Target, a VapC family toxin of a type II toxin-antitoxin system from Methanoregula (possibly one domain of it): MAAGSGSDATIFIDANILLNTIFNSGKQSAGCTRFLEEADAGVFPTATSVIVLNEVLHRLIIASVVSSSGIAPESAVHQIKLHPELVREAGAVWEVMEDIRSIRSMKVYGISPATLERSLAIMQEWGLLGNDALHVACMAEHSIGMIATYDRDFSRVSSIKIRKPVETV

Starting design, a 73-residue minibinder: SNEARRRRYAAALRDYLREAKEEGRIATTLTIRYLLAVLAQAPDRELDRVLEQISRTLGRLFPEFDAAAVERQ

The site is mostly helical. The binder's second helix lies across hydrophobic target residues, including I22, F23, L60, V96 and I100. Around them are the target's acidic E37, D40, E95 and D99 and its serines S64 and S68. The binder's third helix meets target N24, in a loop.

All structures and outcomes here are computed from models of the interface, and none is measured. Each round mutates the template, the best design so far, and only a predicted improvement replaces it.

## Round 1: L30M

L30M gives a better predicted binder. Binder L30 rests against target I22, D99 and I100, and methionine keeps these while also reaching V96. Its longer, flexible side chain probably fits this largely hydrophobic patch more fully. Binder Y34 also gains a hydrogen bond to the backbone of target A63, though binder A37 loses target A92. M30 joins the template.

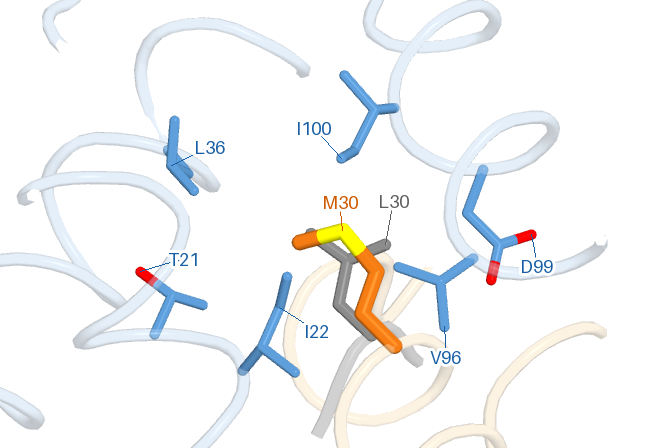
L30M near target I22, V96, D99 and I100, with the old side chain gray, the new one orange and target residues blue. Here and below, any dashes link polar atoms that lie close in one sampled model; the text follows the consensus of the predictions, so the two can differ.

## Round 2: M30N

The M30N variant's predicted affinity is far lower than the template's. No reliable pose emerges, so there are no new contacts to inspect. A short, polar amide is presumably a poor substitute for methionine against target I22, V96 and I100.

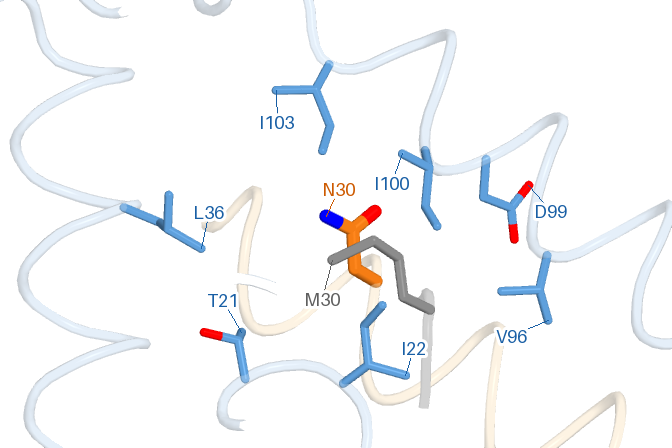
M30N with target I22, V96, D99 and I100.

## Round 3: G24A

G24A seems to leave predicted affinity about intact. This binder loop position only grazes target E37 and D40, as glycine or as alanine, so the added methyl group has little to act on.

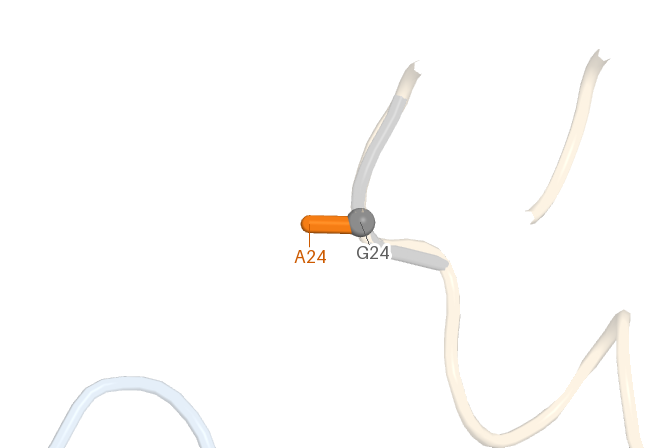
G24A on the binder, with no target residue near enough to draw.

## Round 4: A42S

A42S leaves the complex about as stable in the model. Binder A42, in a loop, sits against target S68, whereas serine only brushes target S67. Contacts elsewhere come and go, and may roughly cancel.

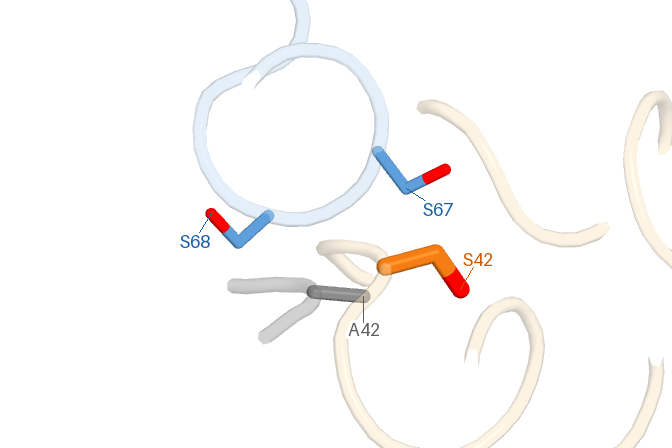
A42S beside target S67 and S68.

## Round 5: R25G

With R25G, predicted binding is essentially unaffected. Binder R25 is at the fringe of target E37, and so is the glycine. Despite the opposite charges, the arginine forms no salt bridge that could be lost.

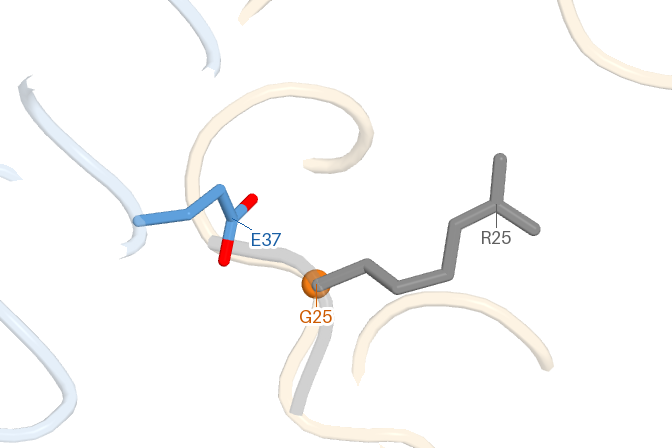
R25G and target E37.

## Round 6: R60Y

R60Y on the binder takes predicted binding down from the template. R60, on the third helix, hydrogen-bonds to both the side chain and the backbone of target N24. Tyrosine merely leans on that residue, which suggests that ring packing cannot replace hydrogen bonds at this polar loop.

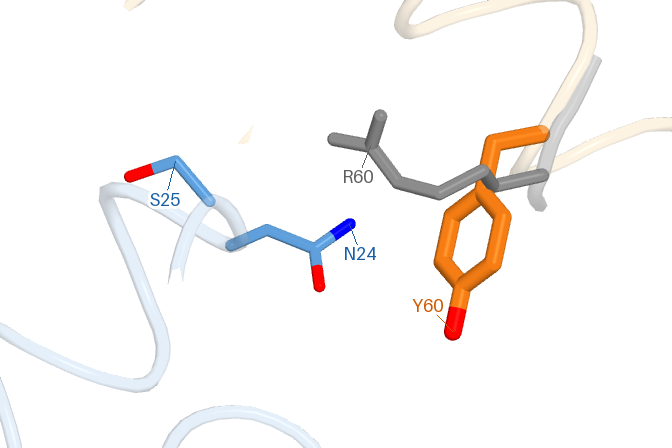
R60Y next to target N24 and S25.

## Round 7: Q41R

Q41R makes a better binder in the prediction. Binder Q41 touches target S64 and hydrogen-bonds to it and to the backbone of target L86. Arginine preserves all this and adds packing against target V65, S68 and L86. The likely benefit is reach, with a longer chain covering more surface while its tip still donates hydrogen bonds. R41 is carried forward.

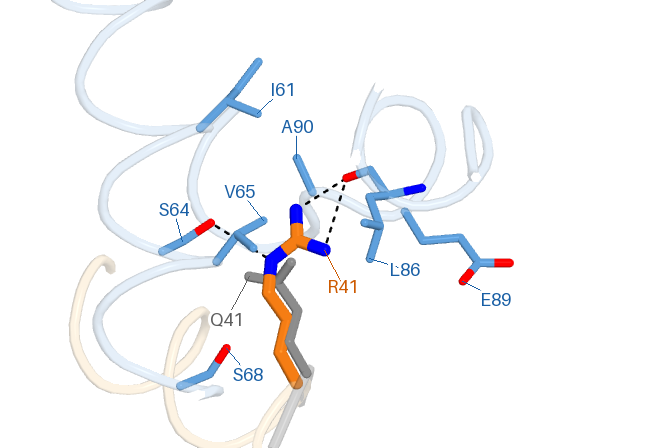
Q41R among target S64, V65, S68 and L86.

## Round 8: A27T

Compared with the template, A27T has far lower modelled affinity. Binder A27 fits against target T33 and E37, with a backbone hydrogen bond to E37. Threonine instead meets target T21, T33 and L36, and the pose shifts. Binder I26 loses its own backbone bond to target E37, and binder M30 leaves target V96. The spot appears too tight for a branched side chain.

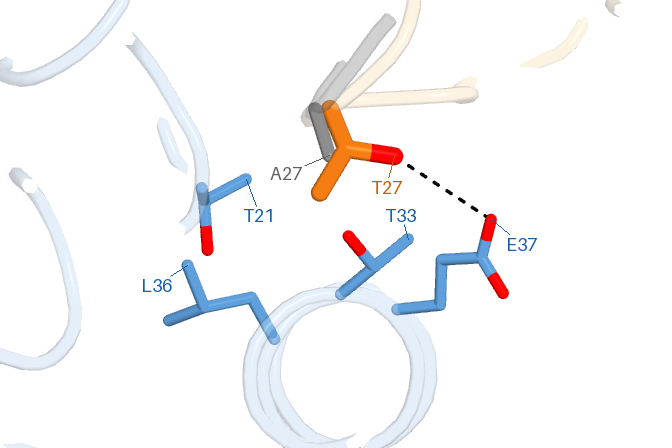
A27T with target T21, T33, L36 and E37.

## Round 9: A27H, R45V and V50K

Together, A27H, R45V and V50K seem to diminish predicted affinity sharply. Binder H27 reaches target T21, L36 and I103 and hydrogen-bonds to D40, but the backbone bonds from binder positions 26 and 27 to target E37 disappear. Binder positions 45 and 50 go from marginal contact with the target's S67 to S69 stretch to nothing persistent. Crowding at position 27 would agree with round 8, although no mutation is isolated here.

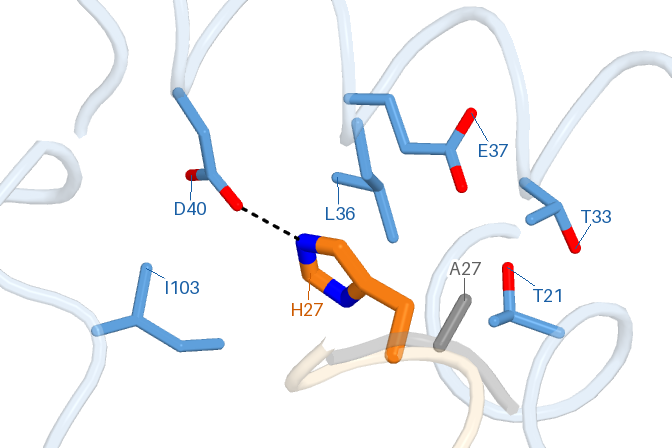
A27H with target T21, T33, L36, E37, D40 and I103.

## Round 10: R25L, Y34F and E46L

The combination of R25L, Y34F and E46L destabilizes the modelled complex. Binder F34 stays against target I22, F23, L60 and A63, but gives up tyrosine's contact with S64 and its hydrogen bonds to S67 and the A63 backbone. Binder L25 now rests on target E37, and binder L46 touches target S69 as the glutamate does. The lost bonds could matter, as could placing leucines against polar residues, and this round cannot separate the two.

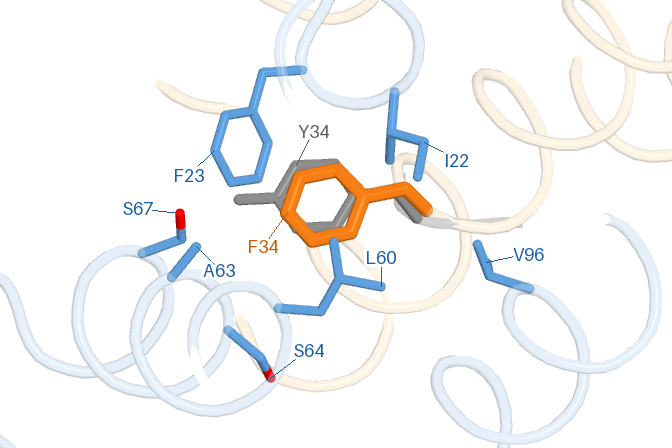
Y34F with target I22, F23, L60, A63, S64 and S67.

## Round 11: R25M, Y34W and V38Y

With R25M, Y34W and V38Y, predicted binding suffers. Binder W34 retains target I22, F23 and L60 but loses A63, S64 and tyrosine's hydrogen bonds. Binder Y38 keeps target S67 but not S68, and binder M25 stays peripheral. Binder R41 also comes away from target V65 and L86. Larger rings on neighbouring turns may keep the helix from seating closely, though neither is tested alone.

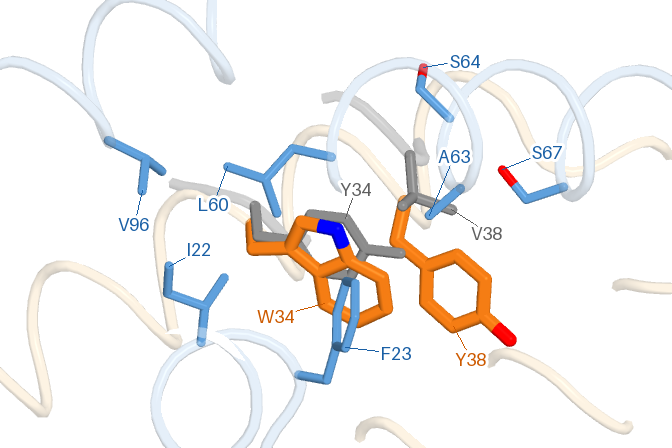
Y34W and V38Y near target I22, F23, L60, A63, S64 and S67.

## Round 12: M30V, Y34F and R49N

M30V, Y34F and R49N on the binder put predicted binding far below the template's. Binder V30 touches target I22 and D99 but falls short of V96 and I100. Binder F34 again lacks tyrosine's hydrogen bonds. Binder R49 bonds to the backbone of target S67 and S68, whereas the shorter asparagine has no lasting contact. Any of these losses could contribute.

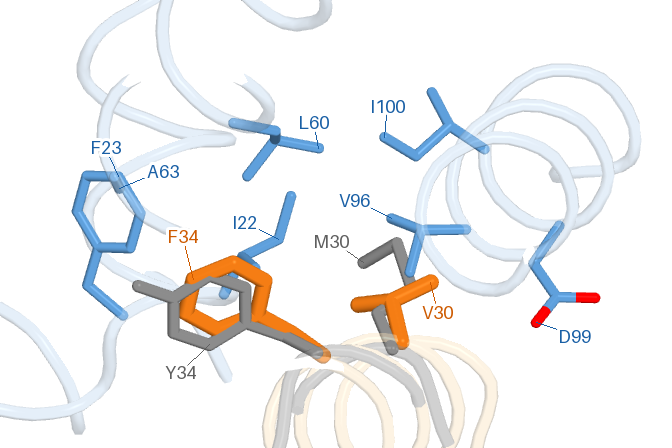
M30V and Y34F with target I22, F23, L60, A63, V96, D99 and I100.

## Round 13: M30E

M30E is predicted to be a much worse binder. Glutamate hydrogen-bonds to the backbone of target I100 but gives up methionine's packing on I22, V96 and I100. It also sits against target D99, where like charges probably repel. Binder I26 and A27 lose their backbone bonds to target E37. As with asparagine, a polar group seems ill suited to this patch.

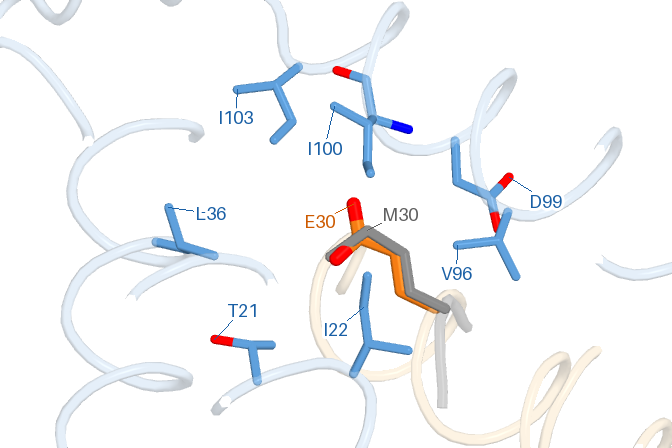
M30E with target I22, V96, D99 and I100.

## Round 14: R25Q

The R25Q variant's computed affinity is far below that of the template. Glutamine, like arginine, hardly reaches target E37, and the contacts do not explain the drop. Loss of charge alone is an unlikely cause, since glycine is tolerated here in round 5, on an earlier template.

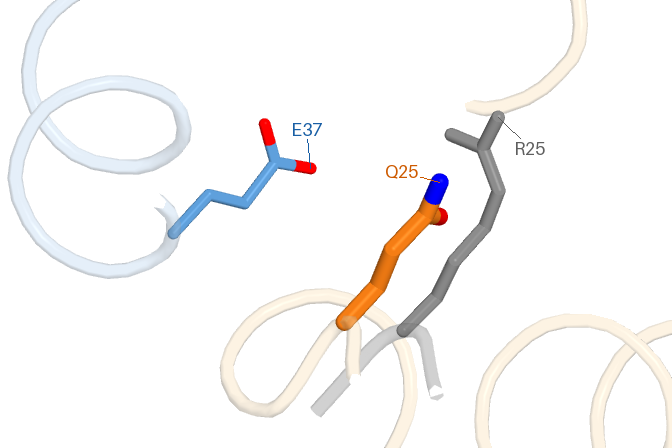
R25Q and target E37.

## Round 15: R33F, Y34F and L61I

R33F, Y34F and L61I together seem to enhance predicted affinity. Binder R33 forms salt bridges with target E95 and D99. Phenylalanine gives these up, along with contact to V96, and lies against target A92, E95 and D99. Binder F34 loses tyrosine's hydrogen bonds but keeps its packing on target I22, F23, L60, A63 and S64. Binder position 61 remains at the margin of target N24.

Elsewhere, binder T29 gains a hydrogen bond to target D99, binder A37 meets target A92, and binder V50 meets target S68. Better packing may outweigh the lost polar bonds, but no single mutation can take the credit, and Y34F also appears in variants predicted to bind worse. All three mutations enter the template.

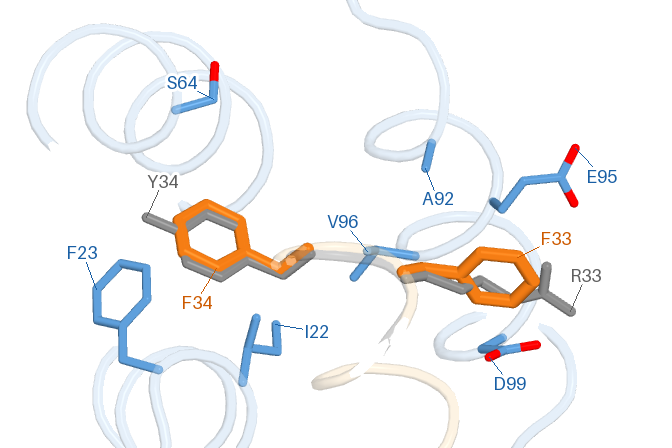
R33F and Y34F with target I22, F23, S64, A92, E95, V96 and D99.

## Round 16: I26E

I26E strongly destabilizes the predicted complex. Binder I26 lies against target D40 and D99, while the glutamate ends up at target F23. Binder A27 loses target T33 and E37, and binder T31 loses target N24. Repulsion from the acidic residues plausibly drives this end of the helix out of place.

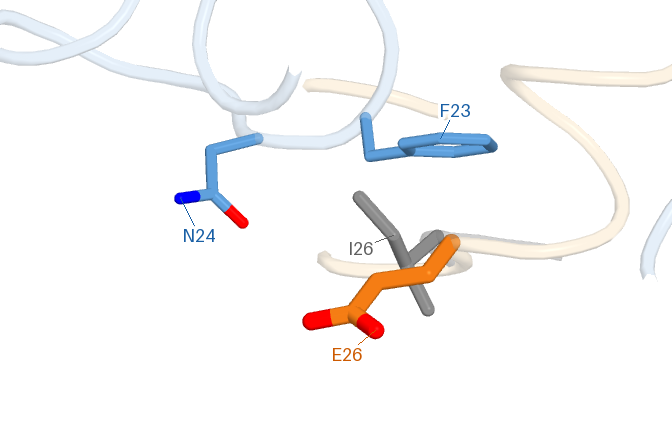
I26E with target F23 and N24, the old binder laid onto the new pose.

## Round 17: E46R

With E46R, modelled binding is about the same. Arginine keeps glutamate's contact with target S69 and adds hydrogen bonds to the backbone of target S67, S68 and S69. However, binder R49 loses its bonds to target S67 and S68. One arginine apparently takes over the other's job, and the template keeps E46.

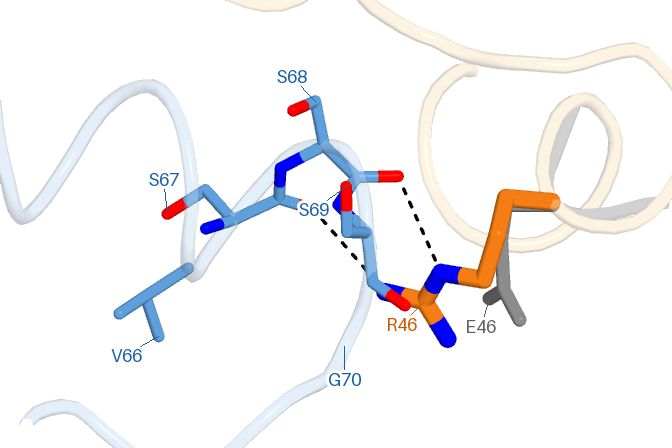
E46R beside target S67, S68 and S69.

## Round 18: F34D

F34D on the binder sends predicted binding far down, and the complex cannot be placed with confidence. The template's F34 covers target I22, F23, L60, A63 and S64. Aspartate would leave much of that space empty and put a charge against a mostly hydrophobic surface.

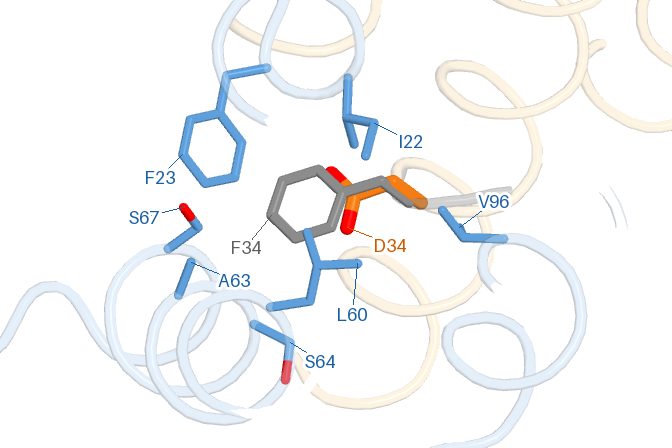
F34D, laid onto the earlier design's pose, with target I22, F23, L60, A63 and S64.

## Final design

The best design overall comes from round 15 and carries L30M, R33F, Y34F, Q41R and L61I. It is predicted to bind far better than the starting design, with a confidently modelled interface.

Final sequence: SNEARRRRYAAALRDYLREAKEEGRIATTMTIFFLLAVLARAPDRELDRVLEQISRTLGRIFPEFDAAAVERQ

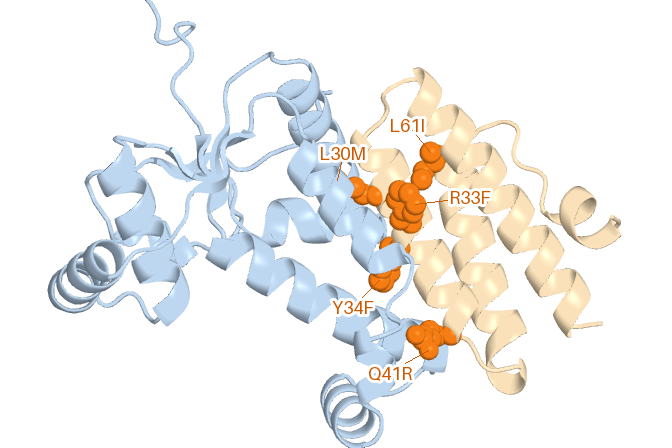
The final complex, with the target pale blue, the binder pale orange and side chains that differ from the start as orange spheres.

## What this target wants

The predictions favor a helix anchored by hydrophobic side chains at binder positions 30 and 34. Position 30 does best with methionine, which spans target I22, V96 and I100. Position 34 suits an aromatic ring against target I22, F23, L60 and A63. Phenylalanine and tyrosine both serve, and they are never compared alone. Phenylalanine at binder position 33 is part of the best combination, so salt bridges to target E95 and D99 appear dispensable.

Near the target's acidic E37, D40 and D99, the models favor isoleucine at binder position 26 and a small alanine at 27. At the polar edges they favor arginine: binder R41 near target S64 and S68, though it retains only the S68 contact in the final model, and binder R60 bonding to target N24. An arginine at binder position 46 or 49 can engage the backbone of target S67 and S68, with no evident gain from having both.

The predictions argue against acidic residues at binder positions 26, 30 and 34, asparagine at 30, extra bulk at 27 and tyrosine at 60. Tryptophan at 34 with tyrosine at 38 is also suspect. Small changes at binder loop positions 24 and 42 offer no predicted benefit, and position 25 calls for care, since it accepts glycine but not glutamine for reasons the contacts do not show.